The target is a DUF4143 domain-containing protein from Corynebacterium, possibly a single domain of it.

Target: MLGANNQKLKEDLLTTGFLFESAVVHDLRIMVEALGGKIYHYRDSNGHEIDAVLTFPDGRWAAVEIKLGAKAALNAQDSLKKAVAQIKAAQPPAFLAIISGNGPTLTLGENTITFPLSSLGWHGK

Starting nanobody: QVQLVESGGGLVQTGGSLRLSCAASGRTFSINNMGWFRQAPGKEREFVSSINGNGGIMFYANSVKGRFTISRDNAKNTVYLQMNSLKAEDTAVYYCAADTTEGSLRPEEEDFEYWGQGTQVTVSS

Predicted complex (target, then binder):
Amino acid sequence: MLGANNQKLKEDLLTTGFLFESAVVHDLRIMVEALGGKIYHYRDSNGHEIDAVLTFPDGRWAAVEIKLGAKAALNAQDSLKKAVAQIKAAQPPAFLAIISGNGPTLTLGENTITFPLSSLGWHGK
Amino acid sequence: QVQLVESGGGLVQTGGSLRLSCAASGRTFSINNMGWFRQAPGKEREFVSSINGNGGIMFYANSVKGRFTISRDNAKNTVYLQMNSLKAEDTAVYYCAADTTEGSLRPEEEDFEYWGQGTQVTVSS
Repeated sequence: MLGANNQKLKEDLLTTGFLFESAVVHDLRIMVEALGGKIYHYRDSNGHEIDAVLTFPDGRWAAVEIKLGAKAALNAQDSLKKAVAQIKAAQPPAFLAIISGNGPTLTLGENTITFPLSSLGWHGK
Repeated sequence: QVQLVESGGGLVQTGGSLRLSCAASGRTFSINNMGWFRQAPGKEREFVSSINGNGGIMFYANSVKGRFTISRDNAKNTVYLQMNSLKAEDTAVYYCAADTTEGSLRPEEEDFEYWGQGTQVTVSS
């Protein structure tokens, strides 16, 4: 009984992480498409991944990683930068972002910010 | 439906150049990523290059980096592959491909829904 409950709990936690990522991507897509842009995911044969790459008609683009846990979000900068380095583009990325479930809002270095989903707001005026 | 028609193939000497074109017709407003693949006799079809919907992000196979350049003209619904410094190893049938759904920024071969008939490129010594 307890072993089966632990397995179910692990499956539920994995599902929660997937649902969180899906919810964030959904919100980002609505915002990006309202601005005429497109959203992609990125994965290469070397295992680099980016949860969302935002592209806009003027050629600007951004890379977004999504980490439910605050600690994972604070530690995601290096892997995100390595994945972004694999992308050949006409322009450097406008920004890098790491969206968390409940982490702090911080600048993590050159052009990289982290913030919780509740801070997500697009004011495309 | 989307139709893709390649042109620009032919016979060229080592060190020469060719420019392939791929014109899309039909429901072209739905096209997102476009790419080039090639297949030499007796070998599996392999990725050459791809370009995202707005043309700002490009990918290249290692074997063609620095020699080939992909571009697109969305007003003409056409993607191009400029092939410079051609080698005997570049001899293949070149296929244009397109997808119409959101997806990976770097699509795998299986992600492309539409394919052209191919154009032969032959590089002679």

The site centres on the target strand from Lys38 to Asp44, with Arg29 and Glu33 on a nearby helix and a further patch formed by Thr55, Trp61 and Gln86 to Ala90. The nanobody's CDR3 makes backbone hydrogen bonds to target His41 and lays Leu105 against target Tyr40 and Tyr42. CDR2 covers target Trp61 and Ile87 and pairs with the backbone of target Lys88. Numbering is sequential along each chain and follows no antibody scheme.

Every structure here, and every gain, loss or lack of change, is a computed estimate rather than a measurement. Each variant is built on the best design so far, called the parent.

## Variant 1: both loops

N54R/F59I/R106F ranks far lower than the starting design. In the parent, binder Asn54 hydrogen-bonds to the backbone of target Phe56, while binder Phe59 and Arg106 rest on target Tyr42. The variant cannot be placed reliably, so no single edit can be blamed.

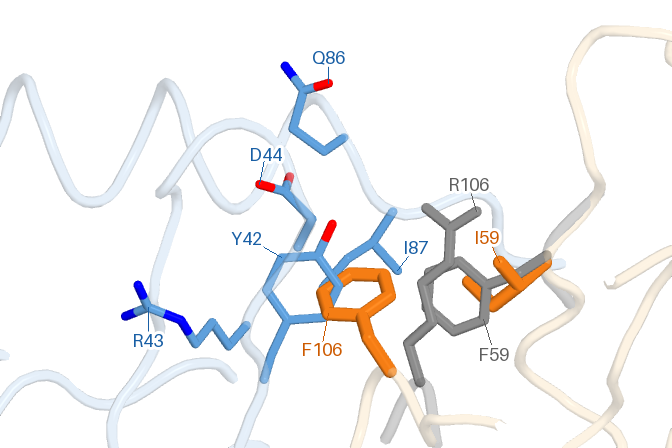
R106F and F59I laid onto the parent's pose, with old side chains gray, new ones orange, and target Tyr42, Arg43, Asp44, Gln86 and Ile87 blue. These views use one predicted model apiece and draw its polar contacts as dashes; the text follows the consensus of the predictions, so the two can differ.

## Variant 2: position 52

N52R is predicted to bind much more weakly. The asparagine only grazes the target, whereas arginine lies against target Tyr40. However, binder Asn32 and Gly53 lose their hydrogen bonds to that tyrosine, and binder Asn54 loses its bond to target Phe56. The long side chain probably crowds its neighbours.

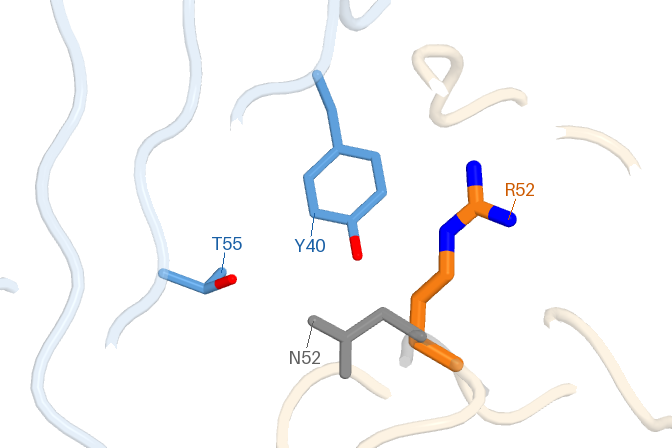
N52R beside target Tyr40 and Thr55.

## Variant 3: positions 53, 54 and 105

With G53L/N54Q/L105Y, the modelled interface deteriorates sharply. All three edits add bulk, two at positions that contact target Tyr40 in the parent. Crowding is plausible, but there is no dependable pose in which to check it.

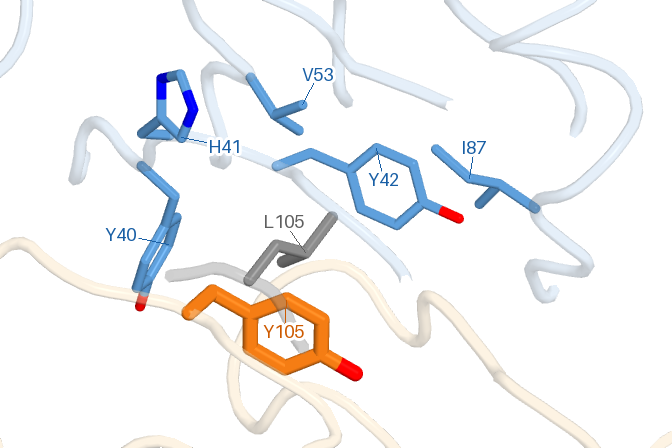
L105Y with target Tyr40, His41, Tyr42, Val53 and Ile87.

## Variant 4: two glycines and a serine

G56I/G103Y/S104N ranks higher and becomes the parent. Binder Gly56 offers only a backbone hydrogen bond to target Ala90, and isoleucine trades this for packing against target Thr55, Phe56, Gly59 and Trp61. Binder Tyr103 keeps the backbone bond to target His41, binder Asn104 stays peripheral, and binder Asn52 gains hydrogen bonds to target Tyr40 and Thr55. Filling space beside the former glycines probably helps, though the edits cannot be separated here.

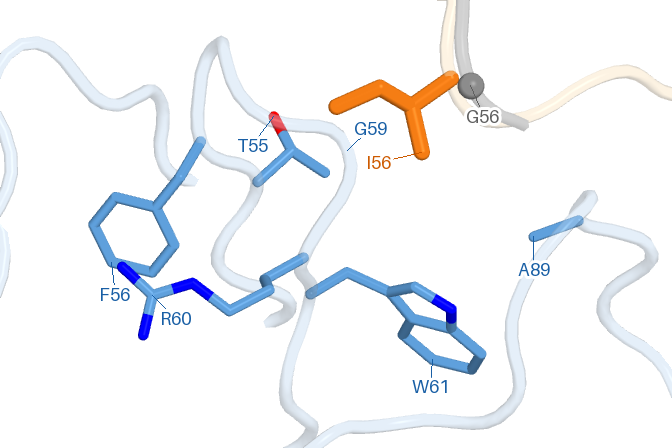
G56I among target Thr55, Phe56, Gly59 and Trp61.

## Variant 5: positions 54, 104 and 105

N54S/N104S/L105Y is predicted to be tolerated without clear gain, so the parent stays. Binder Ser54 retains the asparagine's hydrogen bond to target Thr55. Binder Tyr105 still covers target Tyr40 and Tyr42, giving up leucine's contacts with target Val53 and Ile87 but adding a backbone bond to target Arg43. Binder Asn52 loses both hydrogen bonds, and the gains and losses may roughly cancel.

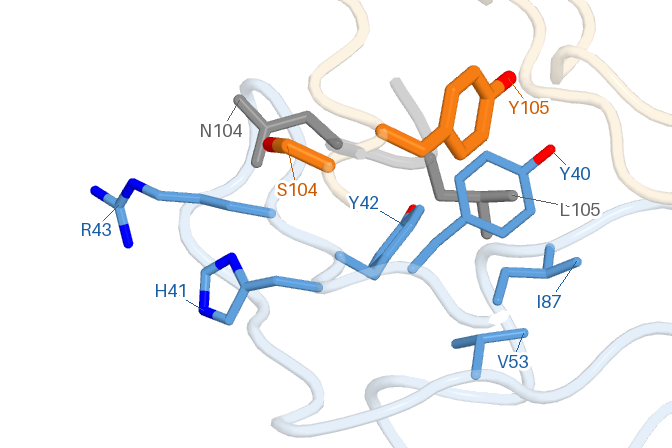
L105Y and N104S with target Tyr40 to Arg43, Val53 and Ile87.

## Variant 6: positions 54 and 104

N54W/N104A is predicted to diminish binding greatly. Binder Trp54 exchanges the hydrogen bond to target Thr55 for contact with target Lys38, Thr55, Phe56 and Pro57, while binder Ala104 hardly meets the target. The losses elsewhere match those tolerated in variant 5, which makes the bulky ring in place of a small polar group the likelier cause.

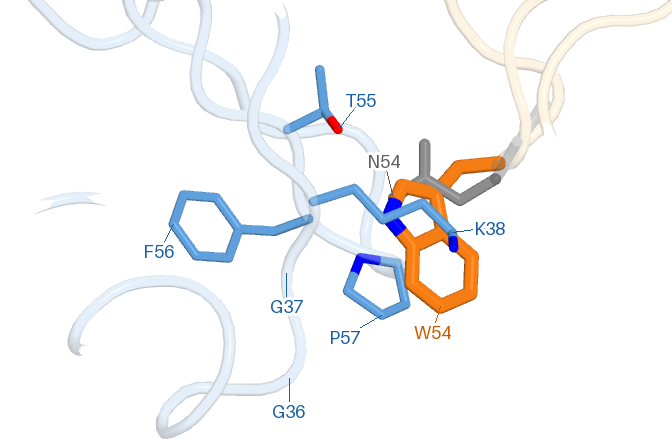
N54W near target Lys38, Thr55, Phe56 and Pro57.

## Variant 7: position 107

P107F is predicted to boost binding and is carried forward. Proline makes no consistent contact, whereas phenylalanine reaches target Tyr42 and Asp44. Binder Met58 also settles against target Lys88 and Ala89. The gain belongs to this one edit, probably because the ring buries more surface beside the target tyrosine.

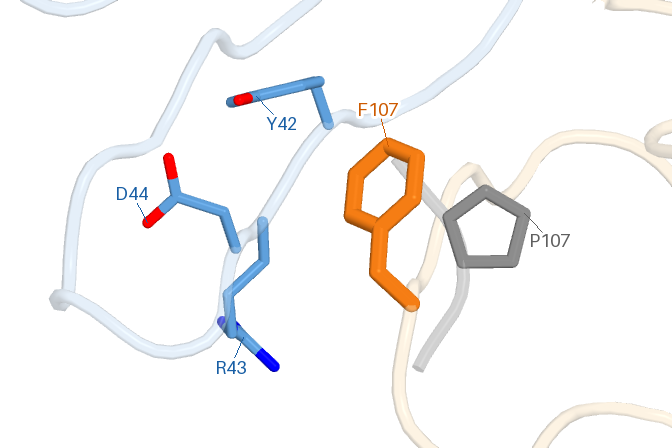
P107F with target Tyr42, Arg43 and Asp44, the old binder laid onto the new pose.

## Variant 8: an acid at 103

Y103D ranks far below the new parent. Binder Tyr103 lies against target Arg29 and Ile39 and hydrogen-bonds to target Glu33. Aspartate keeps the backbone pairing and forms a salt bridge with target Arg29, but loses the packing and the bond to Glu33. The ion pair apparently cannot replace them, and the nearby glutamate may repel another acid.

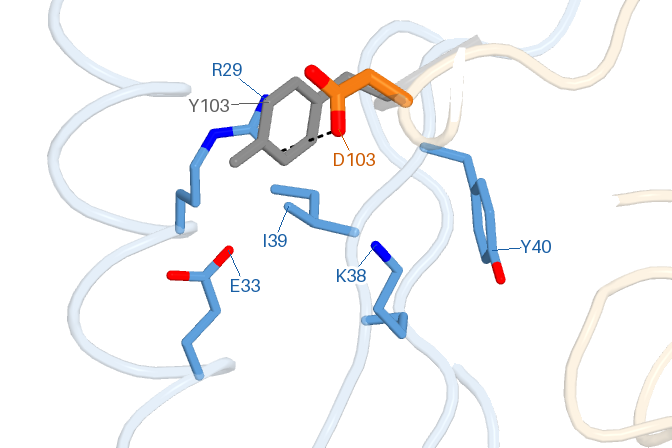
Y103D facing target Arg29, Glu33 and Ile39.

## Variant 9: a branched side chain at 103

Y103I is predicted to be severely damaging. The backbone bond to target His41 survives, but the contacts with target Arg29, Glu33 and Ile39 disappear. Together with the aspartate result, this suggests that the site favors tyrosine's long ring and polar tip over charge or hydrophobicity alone.

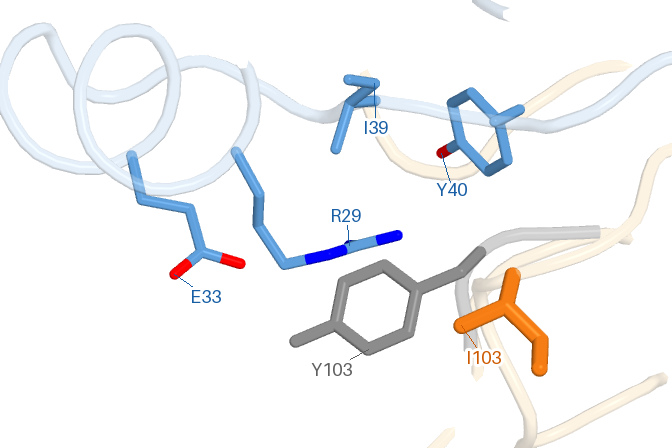
Y103I with target Arg29, Glu33, Ile39 and Tyr40.

## Variant 10: position 59

F59N ranks about level with the parent and is not kept. Phenylalanine rests on target Tyr42 and Ile87, while asparagine hydrogen-bonds to that tyrosine and to the backbone of target Gln86. Polar contacts seem able to stand in for packing here.

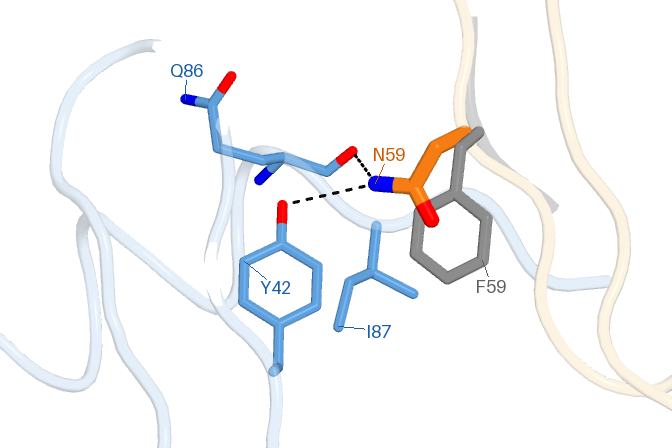
F59N beside target Tyr42, Gln86 and Ile87.

## Variant 11: positions 53, 105 and 107

G53P/L105F/F107L is predicted to bind far more weakly. Binder Pro53 presses on target Tyr40, which loses its hydrogen bond to binder Asn52. Binder Phe105 gives up leucine's contact with target Tyr42 and its backbone bond to target Arg43, although binder Leu107 makes both kinds of contact. A distorted CDR2 or a poorer CDR3 fit could each be responsible.

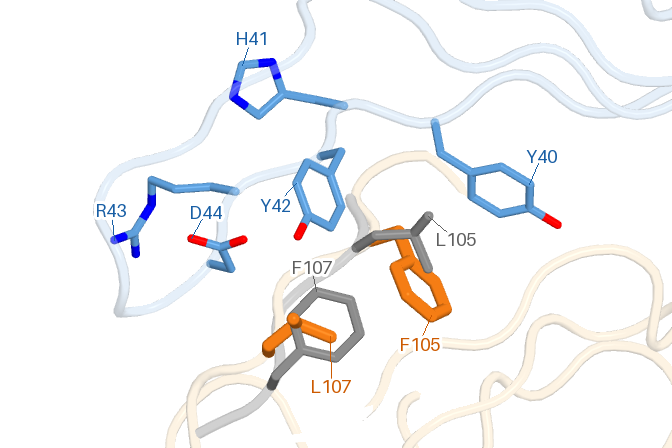
L105F and F107L along target Tyr40 to Asp44.

## Variant 12: position 53

G53M makes the modelled interface deteriorate markedly. Like glycine, methionine only brushes target Lys38 and Tyr40, and the small shifts elsewhere do not explain so large a drop. The loop may need a backbone shape that glycine adopts most easily, which would also fit the variants carrying leucine or proline here.

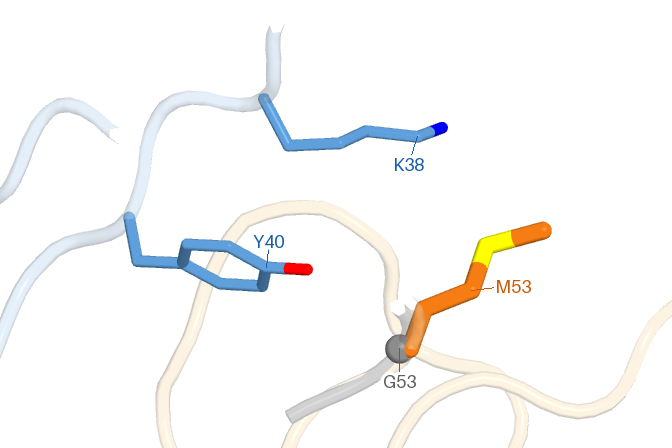
G53M near target Lys38 and Tyr40.

## Variant 13: positions 53, 106 and 107

G53W/R106D/F107H ranks much lower. Binder Trp53 gains contacts, including a hydrogen bond to target Thr55, but its neighbours Asn52 and Asn54 lose their hydrogen bonds. Binder Asp106 removes a positive charge close to target Arg43, yet forfeits arginine's hydrogen bonds to target His41. Binder His107 scarcely reaches the surface that phenylalanine covers. Any of the three edits may contribute.

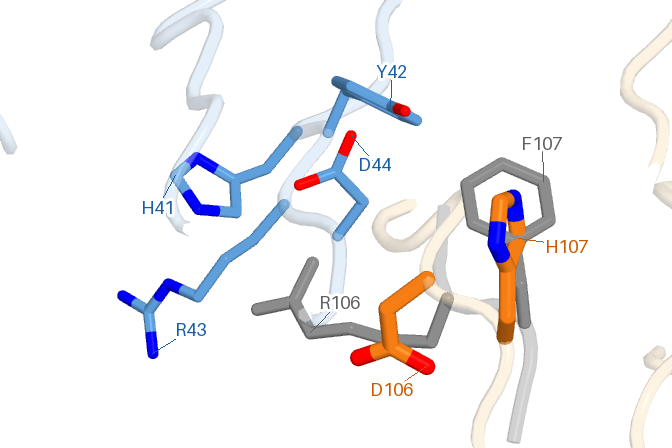
R106D and F107H with target His41, Tyr42, Arg43 and Asp44.

## Variant 14: positions 54, 58 and 108

N54W/M58Y/E108Q is predicted to be highly damaging. In the parent, these positions contact target Thr55, Lys88 and Ser45 respectively, but the variant has no trustworthy pose to compare. Tryptophan at 54 is shared with variant 6, making it a suspect without clearing the other edits.

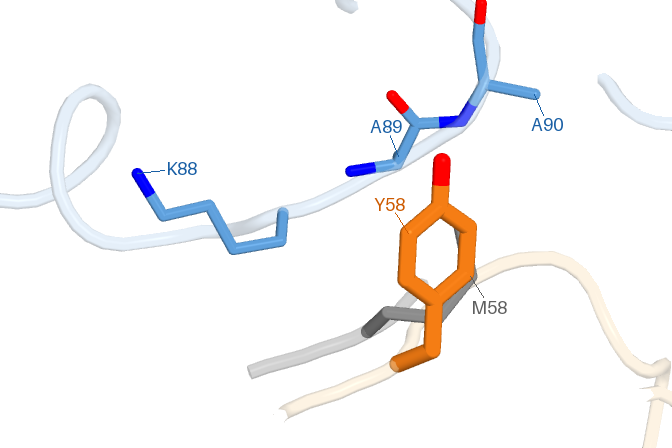
M58Y beside target Lys88, Ala89 and Ala90.

## Variant 15: positions 54 and 57

N54D/I57L is predicted to bind more tightly and becomes the parent. Binder Asp54 keeps the hydrogen bond to target Thr55, and binder Leu57 covers target Thr55, Trp61 and Ile87 just as isoleucine does. The contacts therefore leave the gain unexplained. Aspartate may be attracted to target Lys38 despite no longer packing against it, or leucine may fit the patch more comfortably.

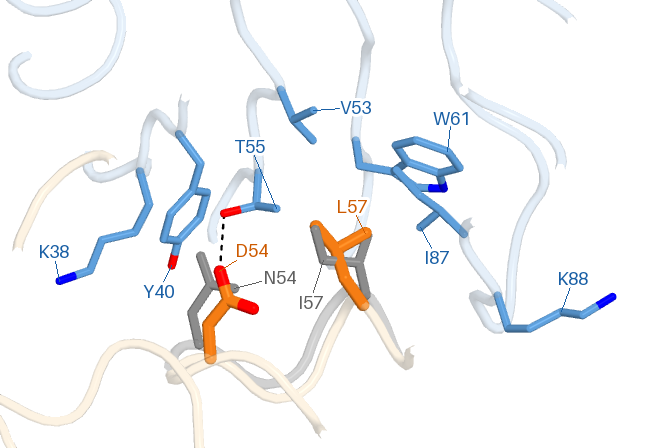
I57L and N54D among target Lys38, Thr55, Trp61 and Ile87.

## Variant 16: positions 56, 58 and 104

I56V/M58S/N104S leaves predicted binding essentially unchanged, and the parent stays. Binder Val56 touches the same target residues as isoleucine, and binder position 104 remains marginal. Binder Ser58 loses methionine's packing on target Lys88 and Ala89 but keeps the backbone bond to that lysine, suggesting that the main chain matters most here.

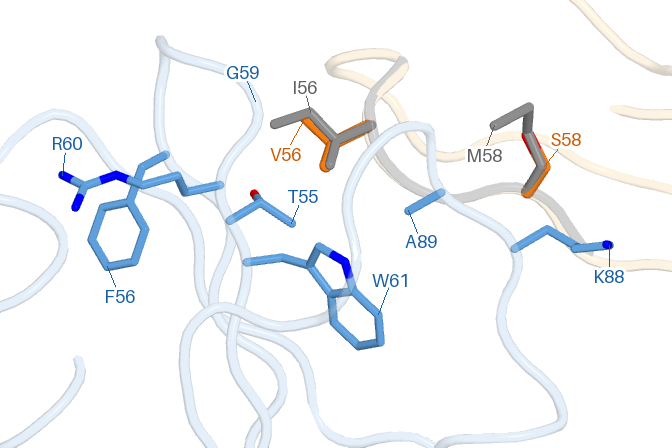
I56V and M58S with target Thr55, Gly59, Trp61, Lys88 and Ala89.

## Variant 17: positions 52 and 108

N52R/E108Y is predicted to diminish binding steeply. Both edits trade a hydrogen bond for packing, at target Tyr40 and Ser45 respectively, and binder Arg106 loses its bonds to target His41. N52R alone ranks far lower on an earlier parent, so it is the likelier cause, while the effect of E108Y remains unknown.

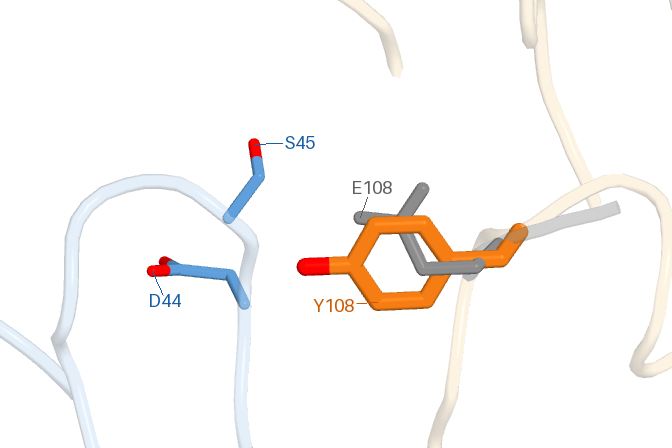
E108Y next to target Asp44 and Ser45.

## The resulting design

The best design is variant 15, which carries N54D/G56I/I57L/G103Y/S104N/P107F. It ranks far higher than the start, and its interface is predicted with confidence.

Final nanobody: QVQLVESGGGLVQTGGSLRLSCAASGRTFSINNMGWFRQAPGKEREFVSSINGDGILMFYANSVKGRFTISRDNAKNTVYLQMNSLKAEDTAVYYCAADTTEYNLRFEEEDFEYWGQGTQVTVSS

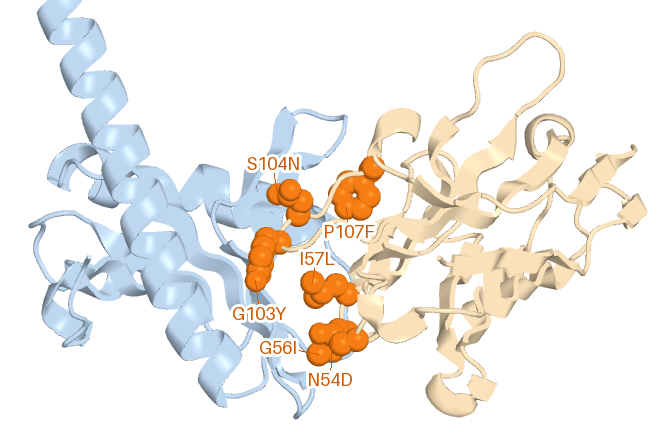
The whole final complex, with the target pale blue, the binder pale orange and the side chains that differ from the start as orange spheres.

## What this target wants

The predictions favor a CDR3 that pairs its backbone with target His41 and Arg43 and carries an aromatic residue at each end of that stretch. Single edits give the firmest support to binder Tyr103, which spans target Arg29, Glu33 and Ile39, and binder Phe107, which covers target Tyr42 and Asp44. Between them, binder Leu105 rests on the two target tyrosines and binder Arg106 hydrogen-bonds to target His41, though neither is tested alone.

In CDR2, they favor compact residues near target Tyr40 and Thr55: binder Asn52, Gly53 and a small hydrogen-bonding side chain such as aspartate at 54. Aliphatic side chains at binder positions 56 and 57 appear to suit the patch around target Trp61. Binder positions 58, 59 and 104 look more permissive, each accepting a small polar residue.

The predictions argue against arginine at binder position 52, replacing Gly53, and aspartate or isoleucine at 103. Large residues at 54 also look unfavorable, although they appear only alongside other edits. Extra bulk seems useful where it reaches uncovered target surface, and costly at binder positions 52 to 54 even when it makes new contacts.